Side-chain swaps in a nanobody designed against bis(5'-nucleosyl)-tetraphosphatase

The target was bis(5'-nucleosyl)-tetraphosphatase from Lactobacillus: MEYSAGAIIFRTIETERKFLIVQSLWHRTWGFPKGHLENHETTLQAAHREVFEETGLRPNFLSQFKTSLTYPVASGQDKLVTLFLAQFDEQQVPIWQPEEIVDGKWVDLKTAKDLLSRPALFNCLQEANNFLDF

The starting nanobody, numbered sequentially like the target, was: EVQLVESGGGLVQAGGSLGLSCSASGLTVSDYRMGWYRQAPGKQREFVARIGVLGTTKYADTVKGRFTISRDNAKNTVYLQMNSLKPEDTAVYYCSSDYGSDERYWGQGTLVTVSS

Backbone model:
Amino acid sequence: MEYSAGAIIFRTIETERKFLIVQSLWHRTWGFPKGHLENHETTLQAAHREVFEETGLRPNFLSQFKTSLTYPVASGQDKLVTLFLAQFDEQQVPIWQPEEIVDGKWVDLKTAKDLLSRPALFNCLQEANNFLDF
Amino acid sequence: EVQLVESGGGLVQAGGSLGLSCSASGLTVSDYRMGWYRQAPGKQREFVARIGVLGTTKYADTVKGRFTISRDNAKNTVYLQMNSLKPEDTAVYYCSSDYGSDERYWGQGTLVTVSS
């Protein structure tokens, strides 16, 4: 089992909620900022580190929410990705880590559904959005 | 089959230097983010150094200024030059490779012992 952690980052501008999605250098696929757990990190510690390393942002993590997805990887093992929810209502432009991220967008749910590379990623986003509404 | 094989470990006196090598087969090192980790007896494996596909390097704070990661694409090999070694650097050193978040491979490790 391989472990990664990251975050669904949202902001609200003029009553419109937007989510940050990023395009990976590796497969040019859209997803959330995330990466492997290192050393003795918890998933939350890894999520904080990876979000900052890949985007330059320090959003406020909401401790009440997390979600996950599991899928097989090329090594033949399964991978568990844990995603936290984090709020970033500032106007700071992200600074991408060029070894990991080639692009990023703040999107609504409709656009996220069209761009996210896996249905399971959109399911995680929908869970996060439902949490924020209720 | 992907294989990462570390070599160059051994016994060295404190203040000395040692060079580690990681030979790769089944992958091309210039296409992967390559790294070194270490595990001391009774401790968890910890990050040491990383080199990305664009050549960007990163080091653990405990080794900055003393260790240098590099690679030779023609030999398909990654190196870790370790200078000013301390007894605290004693560990099994592992080579790693990543292709995004979906492929990660480990070597079997090479032992480095730093005597005081």

All structures and outcomes below were computed, so every judgement of binding is a prediction rather than a measurement.

The R33E/L54I/D98W variant's predicted affinity sank below that of the starting design, the first incumbent. In the binder's CDR1, Arg33 had rested against target Trp26 and formed a salt bridge with Glu100. Leu54 in CDR2 had lain against target Pro98 and Glu99, while Asp98 in CDR3 only grazed Trp26 and His36. The variant could not be placed reliably; glutamate at 33 may have turned attraction to Glu100 into repulsion.

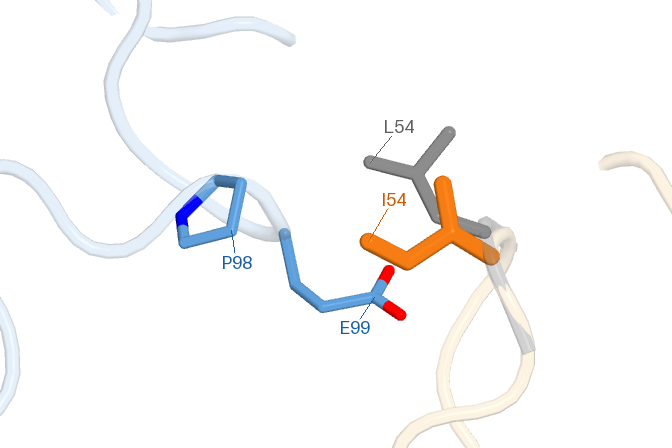
L54I beside target Pro98 and Glu99, with the old side chain gray, the new one orange and target residues blue, as in all close-ups. Here and below, any dashes link polar atoms that lie close in one sampled model; a bond that most other predictions lack is treated as absent in the text.

For this binder, T56H/D98R was predicted to hinder binding. Thr56 in CDR2 had packed against target Glu99 and hydrogen-bonded to it, and the second swap reversed a charge in CDR3. No dependable model of the complex emerged, leaving the responsible swap unidentified.

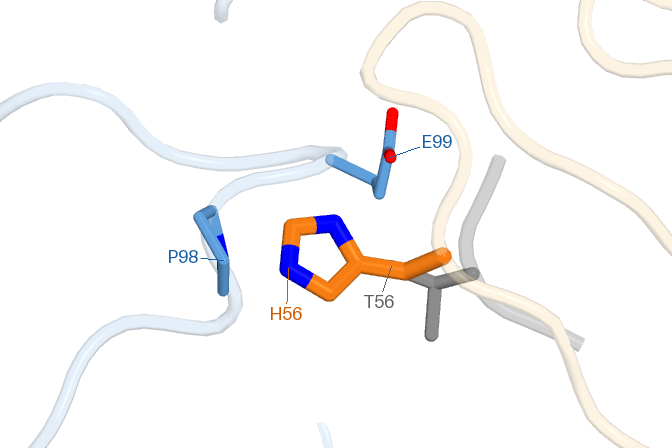
T56H beside target Pro98 and Glu99.

In predicted binding, the R33Y/D102V variant was severely impaired, and its position on the target was uncertain. Binder Asp102 in CDR3 had hydrogen-bonded to target Tyr71, touched Val73 and paired its backbone with that of Ala74. Valine cannot make that side-chain hydrogen bond, and tyrosine lacks Arg33's charge, so both loops plausibly lost a polar anchor.

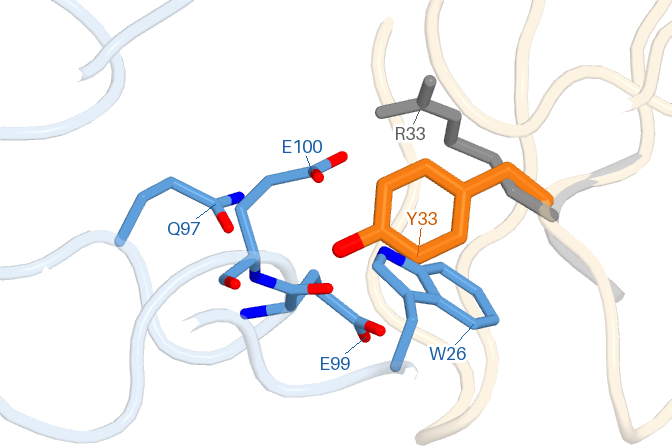
R33Y, laid onto the earlier design's pose, near target Trp26, Glu99 and Glu100.

With G52N/G55R, computed binding deteriorated sharply, and no convincing complex was found. Both CDR2 glycines had sat near target Glu99, Gly52 brushing it and Gly55 hydrogen-bonding through its backbone. Added side chains may have crowded this close approach or disfavored the loop's shape.

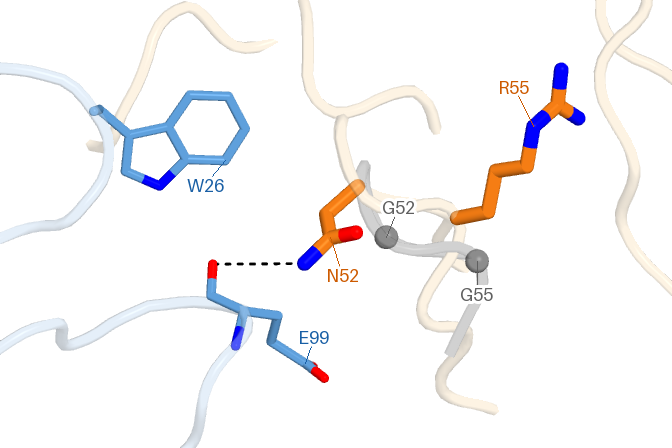
G52N/G55R near target Trp26 and Glu99.

When modelled, R50K/S101D appeared to enhance binding, and it became the incumbent. Binder Ser101 in CDR3 had hydrogen-bonded to target Lys34 and Lys79. Aspartate formed salt bridges with both, added hydrogen bonds to Ser4 and His36, and nestled against Gly35; neighboring Asp102 also gained a bridge to Lys79. In CDR2, Lys50 gave up Arg50's bridge to target Glu38. A carboxylate between lysines was the likelier source of the gain, although the swaps were not separated.

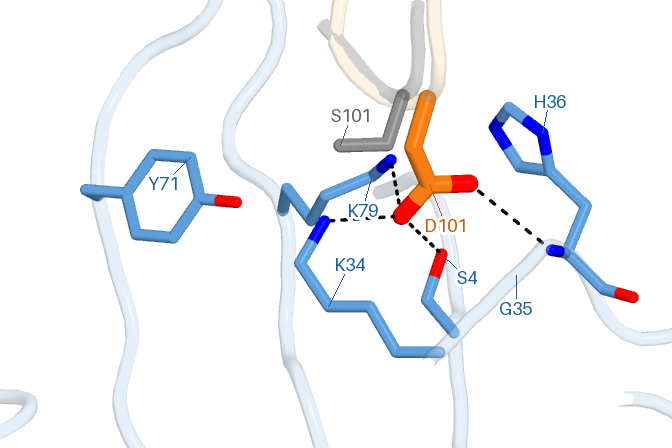
S101D among target Ser4, Lys34, His36 and Lys79.

The L54F/D101N variant's expected affinity fell far below the incumbent's. Binder Phe54 kept leucine's contacts and also reached target Leu25, but Asn101 held only His36, losing both lysines. New links from binder Lys58 to Glu38 and Arg104 to His36 evidently did not compensate. Since asparagine is essentially aspartate's shape without its charge, the result suggested that the charge mattered.

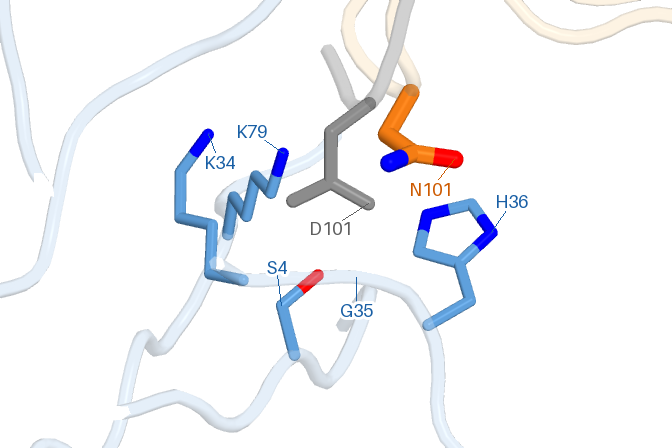
D101N among target Lys34, His36 and Lys79.

R33Y/E103V was predicted to hinder binding greatly. It again removed the binder's bridge to target Glu100, and put a β-branched valine in CDR3 where Glu103 had leaned on Ala74. The binding mode was unresolved. Tyr33 had now fared badly with different partners, casting suspicion on it without clearing Val103.

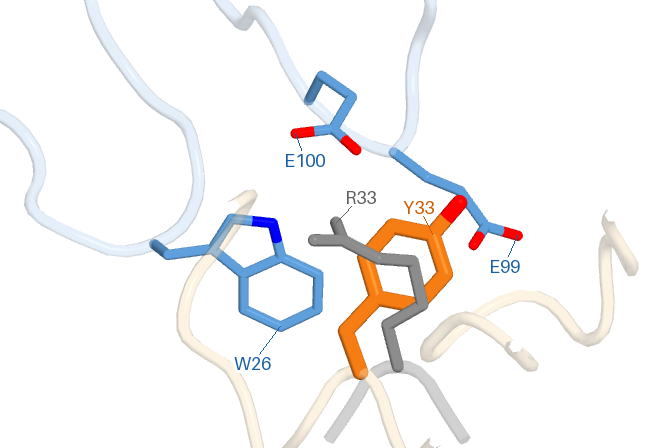
R33Y near target Trp26, Glu99 and Glu100.

Modelled binding was heavily impaired in the V53Y/D101T variant, which had no trustworthy placement. Val53 in CDR2 had fitted against target Trp26 while its backbone bonded to Glu99. Tyrosine may have been too large there, and neutral threonine could not supply Asp101's salt bridges.

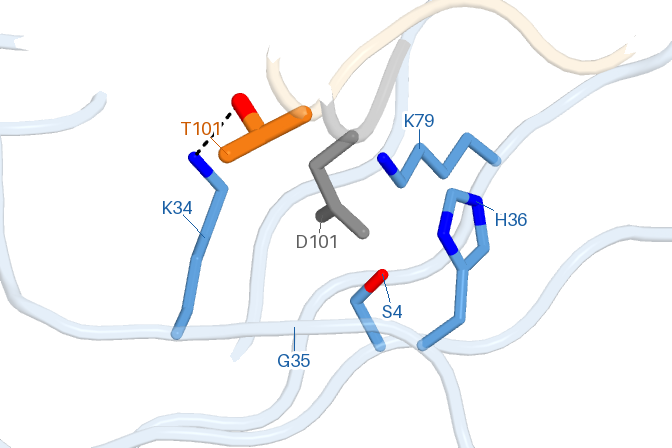
D101T among target Lys34, His36 and Lys79.

With Y32K/T56H, predicted binding improved, and both swaps were carried forward. Position 32 in CDR1 made no lasting target contact as either residue, and His56 preserved threonine's packing and hydrogen bonds with target Glu99. Binder Glu103 gained a hydrogen bond to His27, while Asp101 exchanged some hydrogen bonding to Ser4 and His36 for packing against His36. These shifts did not clearly explain the gain, but His56 was evidently tolerated here despite its earlier showing alongside D98R.

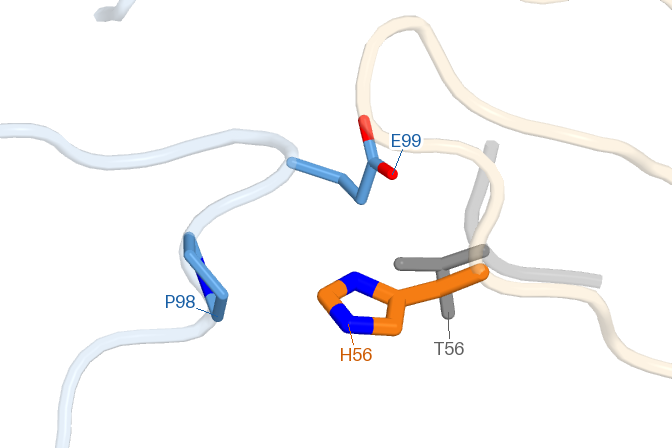
T56H next to target Pro98 and Glu99.

In the model, K50N/D102L appeared to impair binding severely. Position 50 stayed out of steady contact. The incumbent's Asp102, however, had bridged to target Lys79 and Arg118 besides engaging Tyr71, Val73 and Ala74. Leucine kept none of those interactions, instead touching His27 and bonding to Lys79 through its backbone. A hydrocarbon side chain probably suited this basic patch poorly, and new contacts between binder Tyr37 and target Glu38 did not rescue the variant.

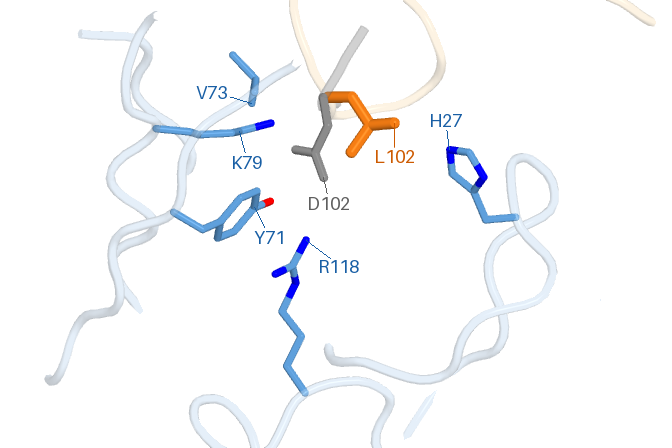
D102L with target His27, Tyr71, Val73, Lys79 and Arg118.

The computed affinity of V53D/D101H/R104L dropped far below the incumbent's, and the complex could not be modelled with confidence. The swaps put an acid near target Trp26 and Glu99, removed the carboxylate serving Lys34 and Lys79, and replaced the CDR3 arginine lying against His36. Any of these could have been costly.

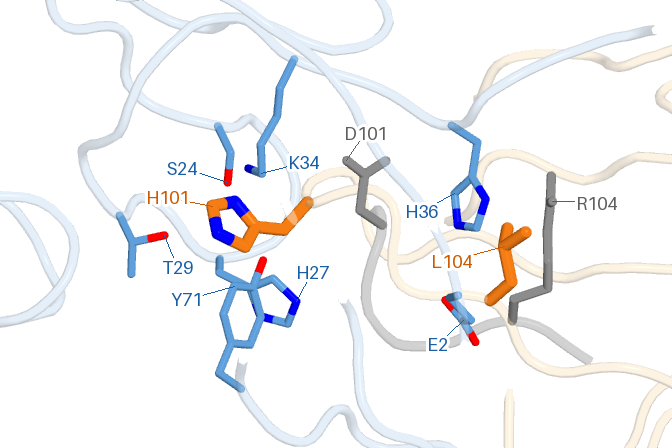
D101H/R104L near target His27, Lys34, His36 and Tyr71.

D31K/Y99F/D102N was expected to hinder binding. Binder position 31 in CDR1 still only skimmed target Trp26, and Phe99 in CDR3 kept tyrosine's packing against Trp26 and His27. Asn102 retained Tyr71 and Val73 but lost the salt bridges and the backbone pairing with Ala74, and binder Glu103 released His27. The decline was milder than with Leu102, perhaps because the amide could still hydrogen-bond to Tyr71.

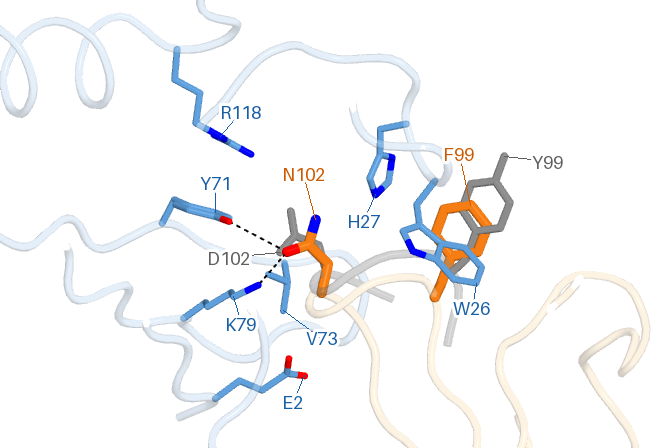
D102N/Y99F with target Trp26, His27, Tyr71, Lys79 and Arg118.

In predicted binding, the R33V/E103Y variant was markedly impaired, with no credible docked arrangement. Valine left target Glu100 without its charged partner, while tyrosine replaced a glutamate that had bonded to His27 and touched Ala74. As with R33Y/E103V, the two positions' contributions could not be disentangled.

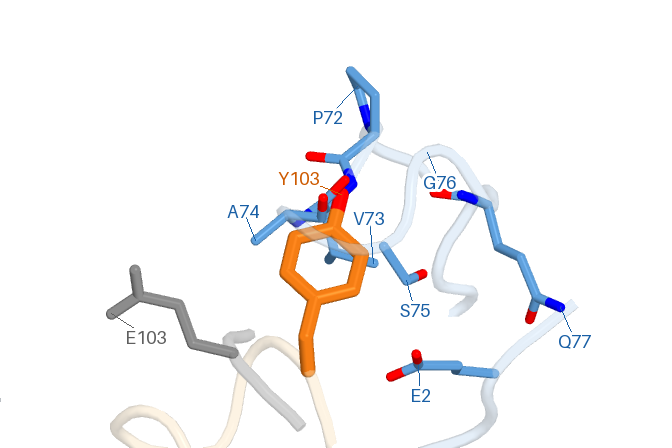
E103Y, laid onto the earlier design's pose, near target Val73, Ala74 and Ser75.

With K50R/L54F/D101S, modelled binding deteriorated steeply and the binder's placement became uncertain. This variant restored the starting residues at 50 and 101 and enlarged Leu54. Losing Asp101's bridges to target Lys34 and Lys79 was a plausible cause, but Phe54 had also accompanied D101N and might have contributed both times.

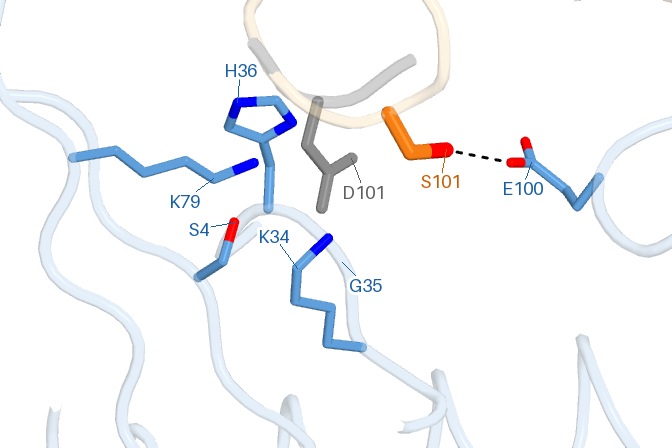
D101S among target Lys34, His36 and Lys79.

When modelled, R33M/M34N/D98R appeared to enhance binding, and it displaced the incumbent. Binder Met33 kept the packing against target Trp26, while Arg98, replacing an aspartate that had hardly reached the target, took over the salt bridge with Glu100. Position 34 in CDR1 remained out of steady contact, and Asp101 regained hydrogen bonds to Ser4 and His36. Arg33's duties thus seemed to have been divided between two residues. That could explain why earlier swaps at 33, which offered Glu100 no new partner, fared badly, and why D98R fared badly while Arg33 remained to compete with it.

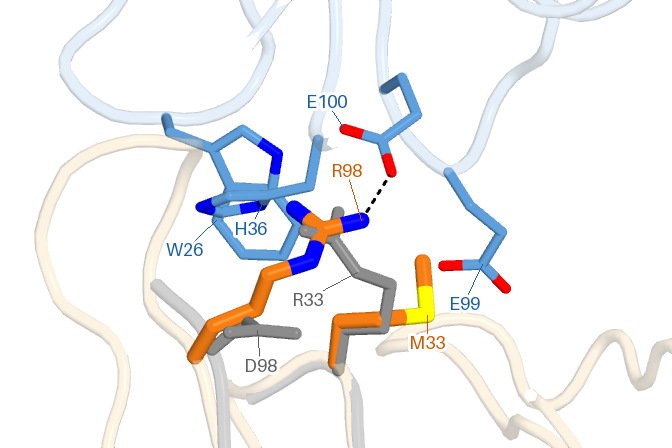
R33M/D98R near target Trp26 and Glu100.

The D31E/D102P/Y105L variant's predicted affinity sank far below the incumbent's, and no reliable complex was obtained. Binder Asp31 and CDR3 Tyr105 had made only glancing contact with target Trp26 and Ala74, respectively. Proline at 102 was the likeliest cause, since it lacks both a carboxylate for Lys79 and Arg118 and a backbone NH for hydrogen bonding.

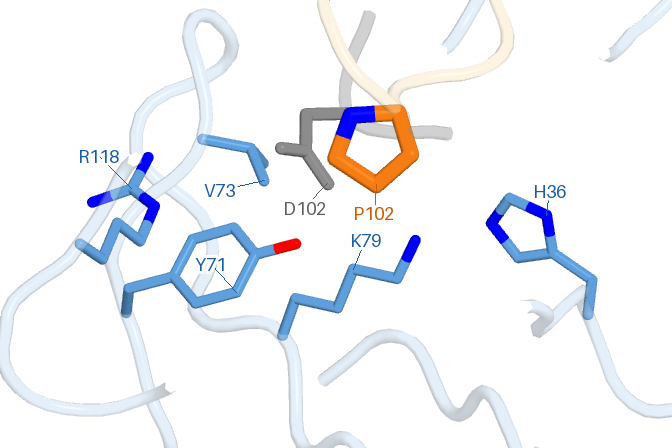
D102P near target Tyr71, Val73, Lys79 and Arg118.

M33F/H56S was predicted to hinder binding. Binder Phe33 extended methionine's packing from target Trp26 to Glu99 and Glu100. Ser56 kept the hydrogen bonds to Glu99 but lost the packing that His56 had been making against it and Pro98. The ring may have crowded the glutamates, or serine may have covered too little surface.

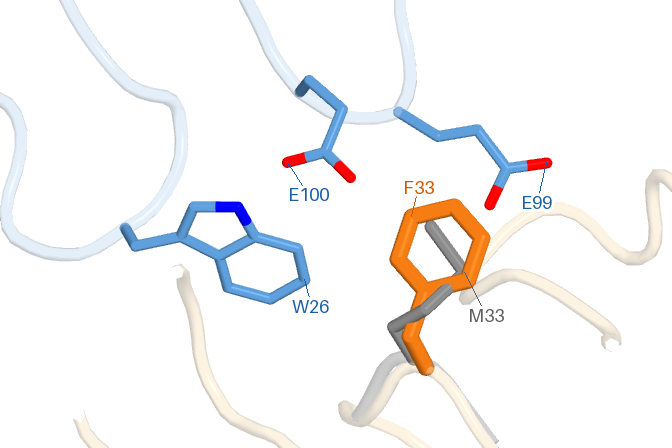
M33F near target Trp26, Glu99 and Glu100.

The best design overall therefore carried Y32K/R33M/M34N/R50K/T56H/D98R/S101D. It was predicted to bind far better than the start, through a confidently modelled interface. Its sequence was: EVQLVESGGGLVQAGGSLGLSCSASGLTVSDKMNGWYRQAPGKQREFVAKIGVLGHTKYADTVKGRFTISRDNAKNTVYLQMNSLKPEDTAVYYCSSRYGDDERYWGQGTLVTVSS

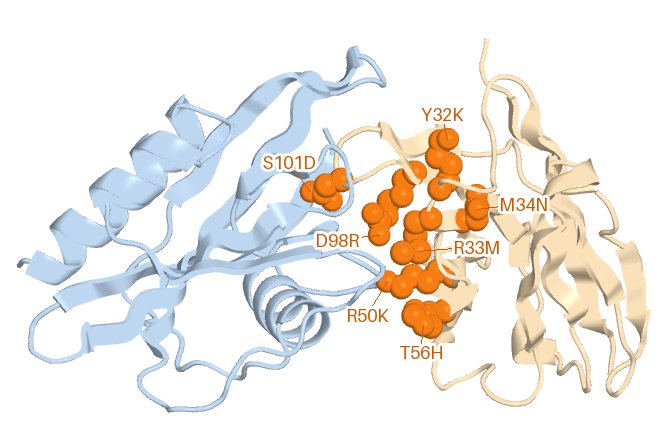
The final complex, with the target pale blue, the binder pale orange and side chains that differ from the start as orange spheres.

Above all, the predictions favored aspartates at binder positions 101 and 102, facing the basic patch of target Lys34, Lys79 and Arg118 and hydrogen-bonding to Ser4, His36 and Tyr71. Every variant that replaced either aspartate scored below its incumbent, even with asparagine. Target Glu100 appeared to want a single arginine partner, supplied best from position 98 with flexible methionine at 33. Target Trp26 was covered by hydrophobic and aromatic side chains at binder positions 33, 53 and 99, and Glu99 was held by the CDR2 backbone from 53 to 56, with Leu54 and His56 packing alongside. Binder Glu103 and Arg104 engaged target His27 and His36, while Lys58 paired with Glu53 and framework Gln44 and Phe47 bonded to His40 and Asn39.

The predictions argued against neutralizing the CDR3 aspartates, leaving Glu100 unpaired, or adding bulk at CDR2 positions 52 to 55. Because swaps were always made in groups, these preferences remained inferences from recurring patterns, firmest at positions 101 and 102.